# Tuning an antibody against an archaeal phosphoribosyl-ATP pyrophosphatase

Let's begin with a tyrosine. It sat where a short loop ran into a helix on our target, an archaeal phosphoribosyl-ATP pyrophosphatase, with hydrophobic side chains nearby and a stretch rich in glutamates beyond them. Facing it was an antibody Fv. Every structure and binding effect here was computed, and none was measured.

The target sequence: MDLNILEELEEVIKDRKINPKEGSYVSGLINNENDILEKIGEECTELLISAKDNKNLDHEAADLIFHIMVLYANKDREFNKVLQELRERRD

The starting antibody: VH: QVHLVQSGAEVKEPGSSVTVSCKASGGTLNKYAYSWVRQAPGQGLEWMGGINLLLDKITSAQRFQGRVTFTADESTTTVYMDLSSLRSDDTAVYYCARGPDSAGISLYRGVNVSFFSWGQGTLVTVSS VL: EIVMTQSPATLSLSSGERATLSCRASRSVRRKLAWYQQKPGQAPRLLIYDARIRNTGFSARFAGSGSGTEFTLTISSLQSEDSAIYYCQQHDPNSPTTFGQGTKVEIK

Co-folded model of the target and the binder:
């Protein structure tokens, strides 16, 4: 299981917030909390549809995870806090 | 920071072929979708098709199937459009365009995307 | 295929007025809808993506709204530099992408 991709994506997302970049999807989104929240709702709906028709499930799950990571960066929170929450619940 | 630089204007005879190149400076080809969109003088935008190298997917609009070919050269970071059997109504400005970059990856699977970056356009004139 | 219809064809307004541009899809494209601005002699520029998200480099005077089949682009206080042709584009993954025919916005 390759969890290093989460660290790599988080670093780039943070960079696009601090150093806005032409052609960057994240740079247009990262500073508007309501836009981020609406994308999460949309991606959640698309995930549910993909589960029912058995098409593109991995793609829609990845899109949802990505946008949750964008929300965390908007809030200046480390994404690892999600993993820590799950770990604590198992302990 | 991605700049799409296209080859220069061309004047062609009916029945001939044209190749338009699009070099993606400051980026890579293998993570993104690249499309070609043309605009006849005084007319709207028409999608011709595109290529997504990550997914090894090439799609042409039905109107151009059999006449258009999309290729890429990763070593020069250049995408190409070849249009054959040219006729006078192919006179247009031809644009290359690239899909979104999301933190160094693409969040799409195919060529049906919004176009975050555009080349400067290449005028192809087909004389009668 | 999905037909995109824009209205009006031309919108002539005074500086400072509110411009409202409409885009209709022949069937639902959810929020896979983009708006482009094109000035004479230039390539199109992406203005709004995912129906509502404003691209970097455009004023907050531009706002996109809608989902499904009905979409609106609003310019809250029209400026001279907003004179251009505006195109909508659907990019639903299950259909070839298509553009509307454009709405020309001009200042009286």
């Amino acid at each position: 299981m390759d969890l290093n991709i989460l660290e790599e994506l988080e670093e780039v997302i943070k960079d696009r917030k601090i150093n806005p970049k032409e052609g960057s999807y994240v740079s247009g989104l990262i500073n508007n909390e309501n836009d981020i929240l609406e994308k999460i709702g949309e991606e959640c709906t698309e995930l549910l549809i993909s589960a029912k028709d058995n098409k593109n499930l991995d793609h829609e799950a990845a899109d949802l995870i990505f946008h949750i990571m964008v929300l965390y960066a908007n809030k200046d929170r480390e994404f690892n806090k999600v993993l820590q929450e799950l770990r604590e619940r198992r302990d | 920071q991605v700049h799409l630089v296209q080859s220069g204007a061309e004047v062609k005879e009916p029945g001939s072929s044209v190749t338009v190149s699009c070099k993606a400076s400051g980026g890579t080809l293998n993570k993104y979708a690249y499309s070609w969109v043309r605009q006849a003088p005084g007319q709207g935008l028409e999608w011709m098709g595109g290529i997504n190298l990550l997914l090894d997917k090439i799609t042409s609009a039905q109107r151009f199937q059999g006449r258009v070919t999309f290729t890429a050269d990763e070593s020069t970071t250049t995408v190409y459009m070849d249009l054959s059997s040219l006729r006078s109504d192919d006179t247009a400005v031809y644009y290359c365009a690239r899909g979104p970059d999301s933190a160094g990856i693409s969040l799409y699977r195919g060529v049906n995307v919004s176009f975050f970056s555009w080349g400067q356009g290449t005028l192809v004139t087909v004389s009668s | 295929e999905i037909v995109m219809t824009q209205s009006p064809a031309t919108l002539s307004l005074s500086s400072g007025e509110r411009a409202t541009l409409s885009c209709r899809a022949s069937r639902s494209v959810r929020r896979k809808l983009a708006w482009y601005q094109q000035k004479p002699g230039q390539a199109p520029r992406l203005l709004i993506y995912d129906a509502r998200i404003r691209n970097t480099g455009f004023s907050a005077r531009f706002a996109g709204s809608g989902s499904g089949t009905e979409f609106t682009l609003t310019i809250s206080s029209l400026q001279s530099e907003d004179s251009a042709i505006y195109y909508c584009q659907q990019h639903d993954p299950n259909s070839p992408t298509t553009f509307g025919q454009g709405t020309k916005v001009e200042i009286k």

Numbering ran sequentially along each chain, so our tyrosine was Tyr25. Antibody residues carry a VH or VL label, and unlabelled residues belong to the target. At the outset, CDR-H3 reached from the loop around Gly23 to Leu9, Val12 and Phe66, while VL faced Tyr25 and the charged helix bearing Glu38, Lys39, Glu42 and Glu46. Each round was built on, and compared with, the best design so far, which I'll call the reference.

## Round 1: VL D50E

VL Asp50, in CDR-L2, formed a salt bridge with Lys39. Lengthening it to glutamate was predicted to leave the stability of the complex essentially unchanged, so the reference stayed. VL Glu50 kept the bridge and lay against Lys39, but its charge also came close to Glu42. Gain and repulsion may have cancelled.

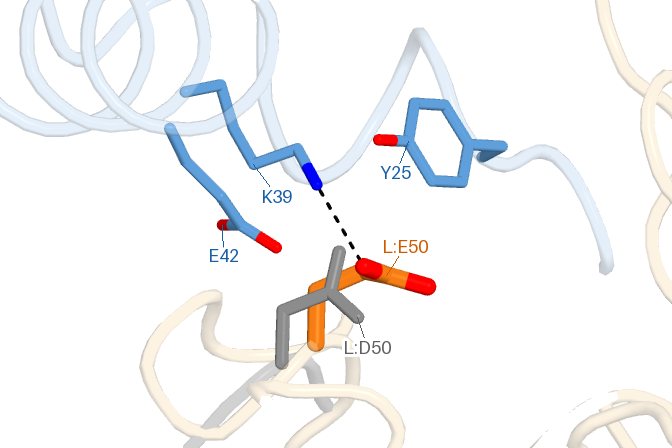
VL D50E near Tyr25, Lys39 and Glu42, with the old side chain gray, the new one orange and target residues blue. These views use one predicted model apiece and draw its polar contacts as dashes; only those that persist from model to model count as bonds in the text.

## Round 2: VH I105P + VL R31S + VL D50E

Here the same glutamate came with two other mutations. VH Ile105, in CDR-H3, had rested on Leu9 and Phe66, and VL Arg31, in CDR-L1, had paired with Glu38 and touched Glu42. Together, the three were predicted to stabilize the complex, and all entered the reference.

VH Pro105 now lay against Tyr25 and Asp63, VL Ser31 hydrogen-bonded to Glu42, and VL Glu50 behaved as in round 1. Salt bridges appeared from VH Arg109 to Glu60 and from VL Arg52 to Glu42. Meanwhile, VH Ala103 loosened from Val12 and Phe66, and VH Asp101 lost its backbone bond to Tyr25. The interface seemed to have resettled, and no single mutation could take the credit.

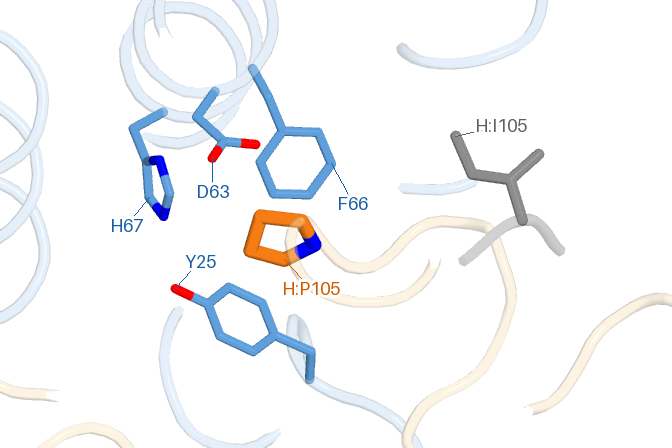
VH I105P with Tyr25, Asp63, Phe66 and His67, the old binder overlaid on the new pose.

## Round 3: VL R52L

VL Arg52, in CDR-L2, bridged both Glu38 and Glu42. What would a leucine do there? The predicted stability hardly moved, and arginine stayed. VL Leu52 gave up the bridges and leaned on Asp35 and Glu38. Exposed salt bridges often earn little, since water solvates both partners well, so modest packing may have been a fair exchange.

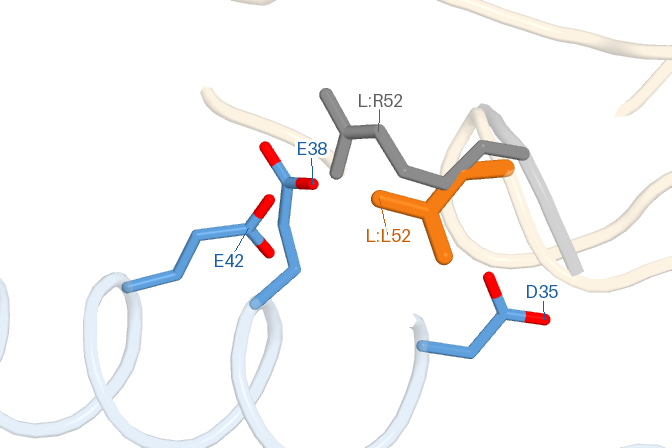
VL R52L beside Asp35, Glu38 and Glu42.

## Round 4: VH L54K

VH Leu54, in CDR-H2, had no persistent contact with the target. Lysine in its place was predicted to stabilize the complex and was carried forward. It made no lasting contact either, so the contacts did not explain the gain. Long-range attraction to an acidic target was one possibility.

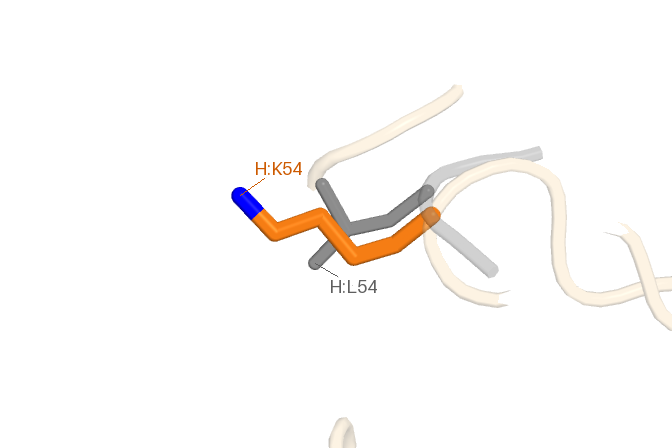
VH L54K, with no target residue near enough to draw.

## Round 5: VH D101N

VH Asp101, in CDR-H3, formed a salt bridge with Arg16, touched Ser24 and shared a backbone hydrogen bond with Gly23. Asparagine, similar in shape but neutral, was predicted to destabilize the complex severely and was discarded. No reliable binding pose emerged, so there were no new contacts to inspect. With so little change in shape, the missing charge was the natural suspect.

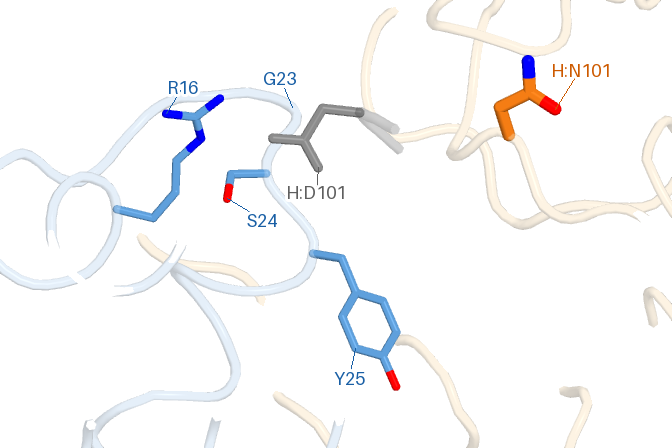
VH D101N overlaid on the earlier pose, with Arg16, Gly23, Ser24 and Tyr25.

## Round 6: VH S102F

Next door, VH Ser102 had no regular partner in the reference. Phenylalanine made no appreciable difference to predicted stability, and serine remained. The ring found no partner either, suggesting that it had room but nothing useful to bury itself against.

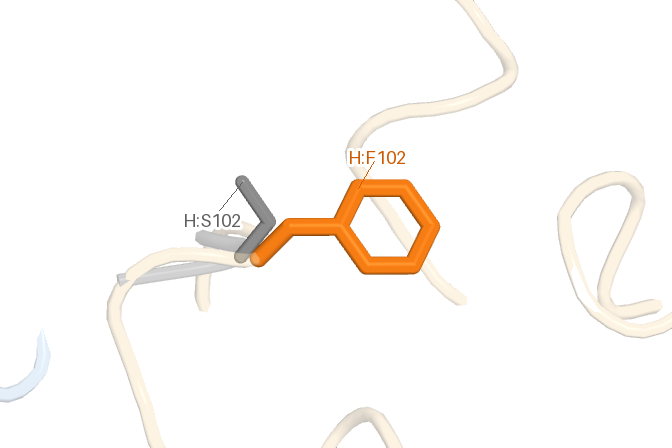
VH S102F, with no target residue within drawing range.

## Round 7: VL Y49L

VL Tyr49, a framework residue, lay against Tyr25 and Gly28 and hydrogen-bonded to the backbone of Tyr25, Gly28 and Leu29. Changing it to leucine was predicted to destabilize the complex greatly, so tyrosine stayed. VL Leu49 retained only the Tyr25 packing, and VH Asp101 slipped off Ser24. Leucine could offer a hydrophobic surface, but probably lacked the reach, and certainly the hydroxyl, to engage that backbone.

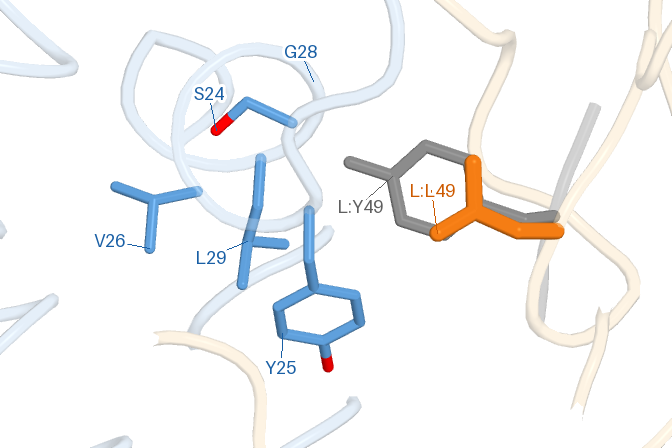
VL Y49L with Ser24, Tyr25, Val26, Gly28 and Leu29.

## Round 8: VH F116L

VH Phe116, near the end of CDR-H3, covered Gly23, Ser24 and Tyr25. With leucine there, a large destabilization was predicted, and the mutation was dropped. VH Leu116 still touched Gly23 and Ser24 but missed Tyr25, and VL Tyr49 lost touch with Gly28. A broad, flat ring apparently spanned this surface better than a branched chain.

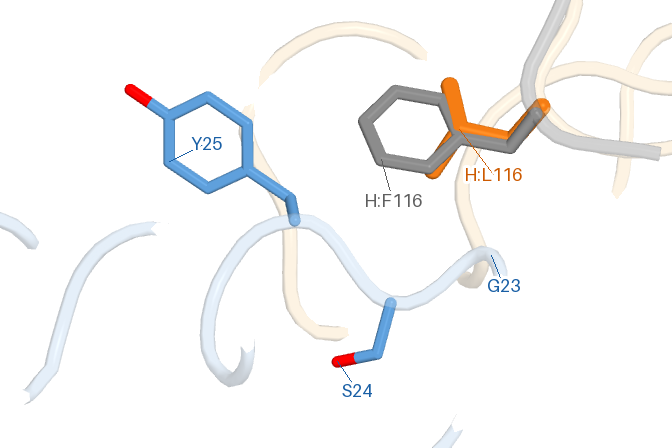
VH F116L facing Gly23, Ser24 and Tyr25.

## Round 9: VH D101H

We returned to VH Asp101, the partner of Arg16, Gly23 and Ser24, this time with histidine. The complex was predicted to be far less stable, and the reference held. Again the antibody had no trustworthy placement. Histidine could form hydrogen bonds, but presumably these were no substitute for a negative charge.

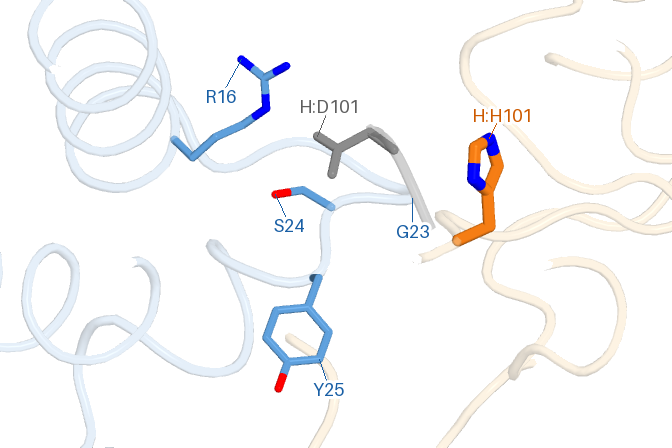
VH D101H superimposed on the earlier pose, beside Arg16, Gly23, Ser24 and Tyr25.

## Round 10: VH P100I + VL R52Y + VL I53V

VH Pro100, in CDR-H3, only grazed Gly23 and Tyr25. In CDR-L2, VL Arg52 paired with Glu38, and VL Ile53 nestled among Gly28, Leu29, Asp35 and Lys39. This combination was predicted to destabilize the complex and was set aside.

VH Ile100 met Tyr25, and VL Tyr52 spread along the helix from Asp35 to Glu42, hydrogen-bonding to Glu42 and the Lys39 backbone. But the shorter VL Val53 reached only Leu29, VH Asp101 lost Gly23 and Ser24, and VL Tyr49 lost its packing against Gly28. Those losses may have outweighed the gains, though the blame could not be assigned to one mutation.

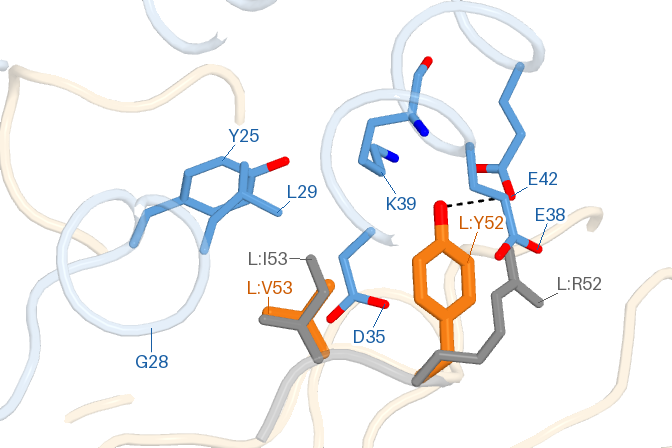
VL R52Y + VL I53V with Tyr25, Gly28, Leu29, Asp35, Glu38, Lys39 and Glu42.

## Round 11: VH D101A

Alanine trimmed VH Asp101 to a methyl group, removing the carboxylate that faced Arg16. This was predicted to destabilize the complex sharply and was not kept. The pose was too uncertain to read. Since even a small side chain fared this way, crowding alone was an unlikely explanation at this position.

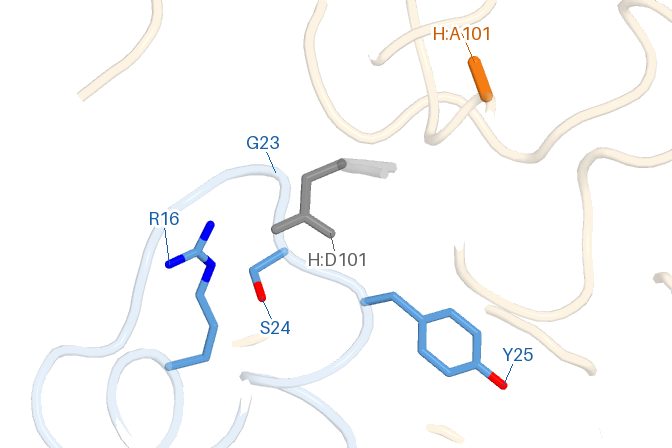
VH D101A placed on the earlier pose, with Arg16, Gly23, Ser24 and Tyr25.

## Round 12: VH F116Y

Tyrosine added a hydroxyl to VH Phe116, the ring over Gly23, Ser24 and Tyr25. It was predicted to destabilize the complex, though less than leucine had, and phenylalanine stayed. VH Tyr116 held Gly23 and Tyr25 but let go of Ser24. The ring probably preserved much of the fit, while the hydroxyl found no hydrogen-bond partner on the target to repay its accommodation.

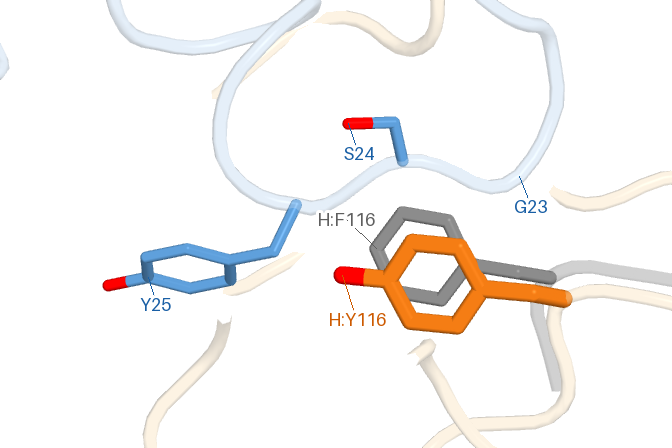
VH F116Y next to Gly23, Ser24 and Tyr25.

## Round 13: VH D101W

Tryptophan put a large aromatic group where VH Asp101 met Arg16 and the Gly23 loop. The prediction was a much less stable complex, with no dependable pose, and aspartate was retained. Asparagine, histidine, alanine and tryptophan differed widely in size, yet all lacked the negative charge, the simplest explanation for their shared outcome.

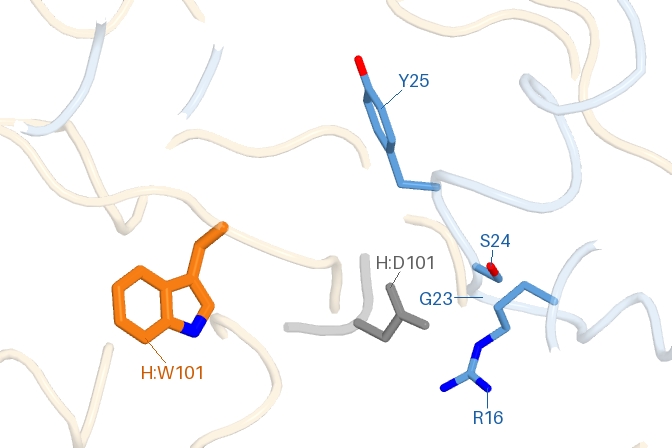
VH D101W set onto the earlier pose, among Arg16, Gly23, Ser24 and Tyr25.

## Round 14: VH A103P

VH Ala103, in CDR-H3, merely brushed Leu9, Val12, Val26 and Phe66. Proline here was predicted to stabilize the complex and joined the reference. Its ring settled against Leu9, Val12 and Phe66. Further along, VH Ser106 gained hydrogen bonds with His59 and Asp63, and VH Tyr108 reached Asn56. Proline likely filled the hydrophobic patch while stiffening the loop.

Notice, though, that VH Asp101 lost Arg16 and Ser24. In this design it paired with Lys21, so its charge may have mattered more than any particular partner.

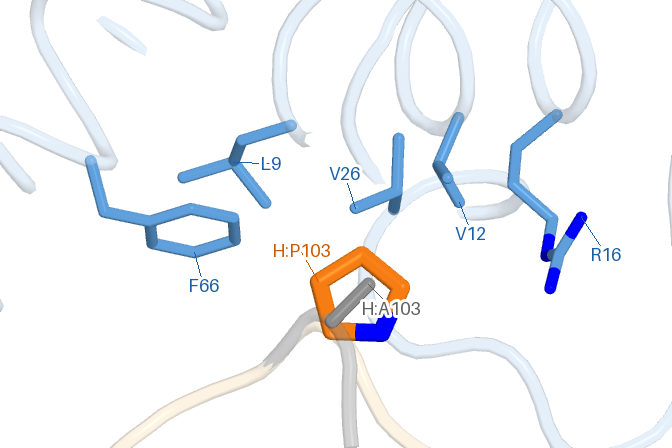
VH A103P with Leu9, Val12, Arg16, Val26 and Phe66.

## Round 15: VH S106L

VH Ser106, in CDR-H3, now hydrogen-bonded to His59 and, through a backbone bond, to Asp63. Swapping it for leucine was predicted to destabilize the complex, so serine was kept. VH Leu106 made no sustained contact, VH Tyr108 left Asn56, and VH Arg109 traded Glu46 for Asp63. VH Asp101 regained Arg16 but lost its packing against Gly23. The small polar residue had probably helped hold the loop in place.

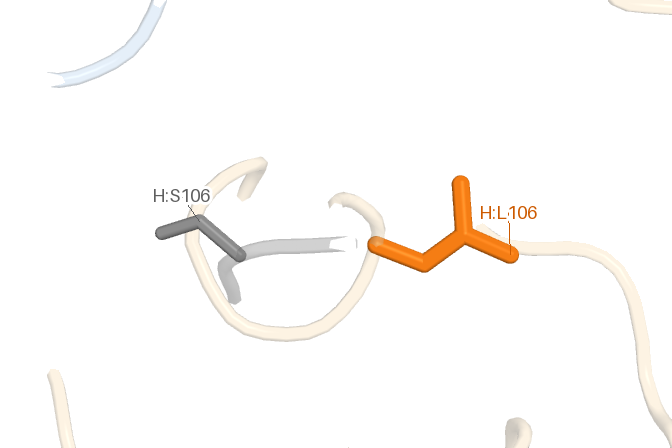
VH S106L, the old binder overlaid on the new pose, with no target residue close enough to show.

## Round 16: VH P100F + VL S31H + VL R52S

VH Pro100 rested on Tyr25, VL Ser31 hydrogen-bonded to Glu42, and VL Arg52 bridged Glu38 and Glu42. Replacing all three was predicted to destabilize the complex strongly, and the reference stood.

VH Phe100 covered Gly23, Ser24 and Tyr25, VL His31 kept a hydrogen bond to Glu42, and VL Ser52 made one to Glu38 in place of the salt bridges. However, VH Ser106 lost its bonds to His59 and Asp63. The bulky ring may have displaced CDR-H3, but these mutations were never tested separately.

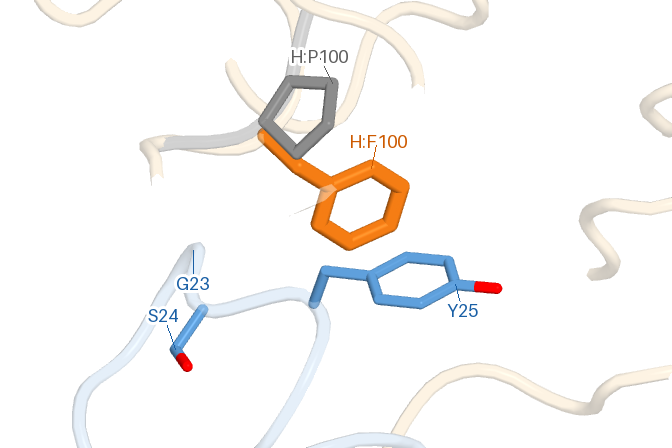
VH P100F alongside Gly23, Ser24 and Tyr25.

## The resulting design

The best design came from round 14 and carried VH L54K + VH A103P + VH I105P + VL R31S + VL D50E. It was predicted to form a far more stable complex than the starting antibody, with a confidently modelled interface.

Its sequence: VH: QVHLVQSGAEVKEPGSSVTVSCKASGGTLNKYAYSWVRQAPGQGLEWMGGINLKLDKITSAQRFQGRVTFTADESTTTVYMDLSSLRSDDTAVYYCARGPDSPGPSLYRGVNVSFFSWGQGTLVTVSS VL: EIVMTQSPATLSLSSGERATLSCRASRSVRSKLAWYQQKPGQAPRLLIYEARIRNTGFSARFAGSGSGTEFTLTISSLQSEDSAIYYCQQHDPNSPTTFGQGTKVEIK

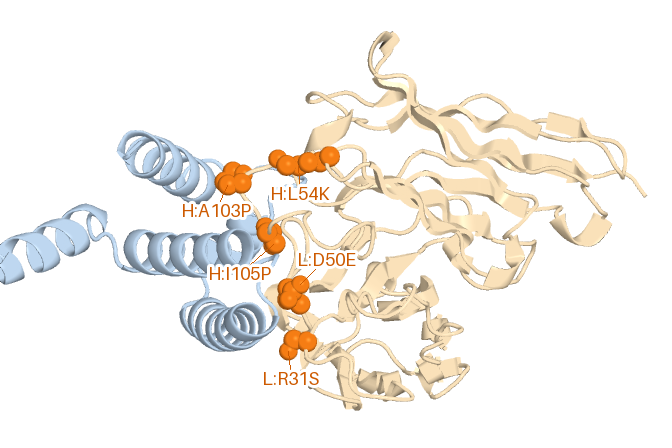
The whole final complex, target pale blue and binder pale orange, with side chains that differ from the start as orange spheres.

## What this target asked of a binder

That brings us back to Tyr25. Around it, the predictions favored phenylalanine at VH 116 and tyrosine at VL 49, whose hydroxyl could reach the target backbone. They favored aspartate at VH 101, near Arg16 and Lys21, proline at VH 103 against Leu9, Val12 and Phe66, and a small polar serine at VH 106 beside His59 and Asp63. Lysine at VH 54 helped without an evident contact, while VH Pro105, VL Ser31 and VL Glu50 were supported only as a group.

VH 102, VL 50 and VL 52 each tolerated the single mutation tried. The predictions argued against removing the charge at VH 101, putting leucine at VL 49, VH 106 or VH 116, and adding a hydroxyl at VH 116. More tentatively, they discouraged combinations that placed a bulkier residue at VH 100, even when it made fresh contacts of its own.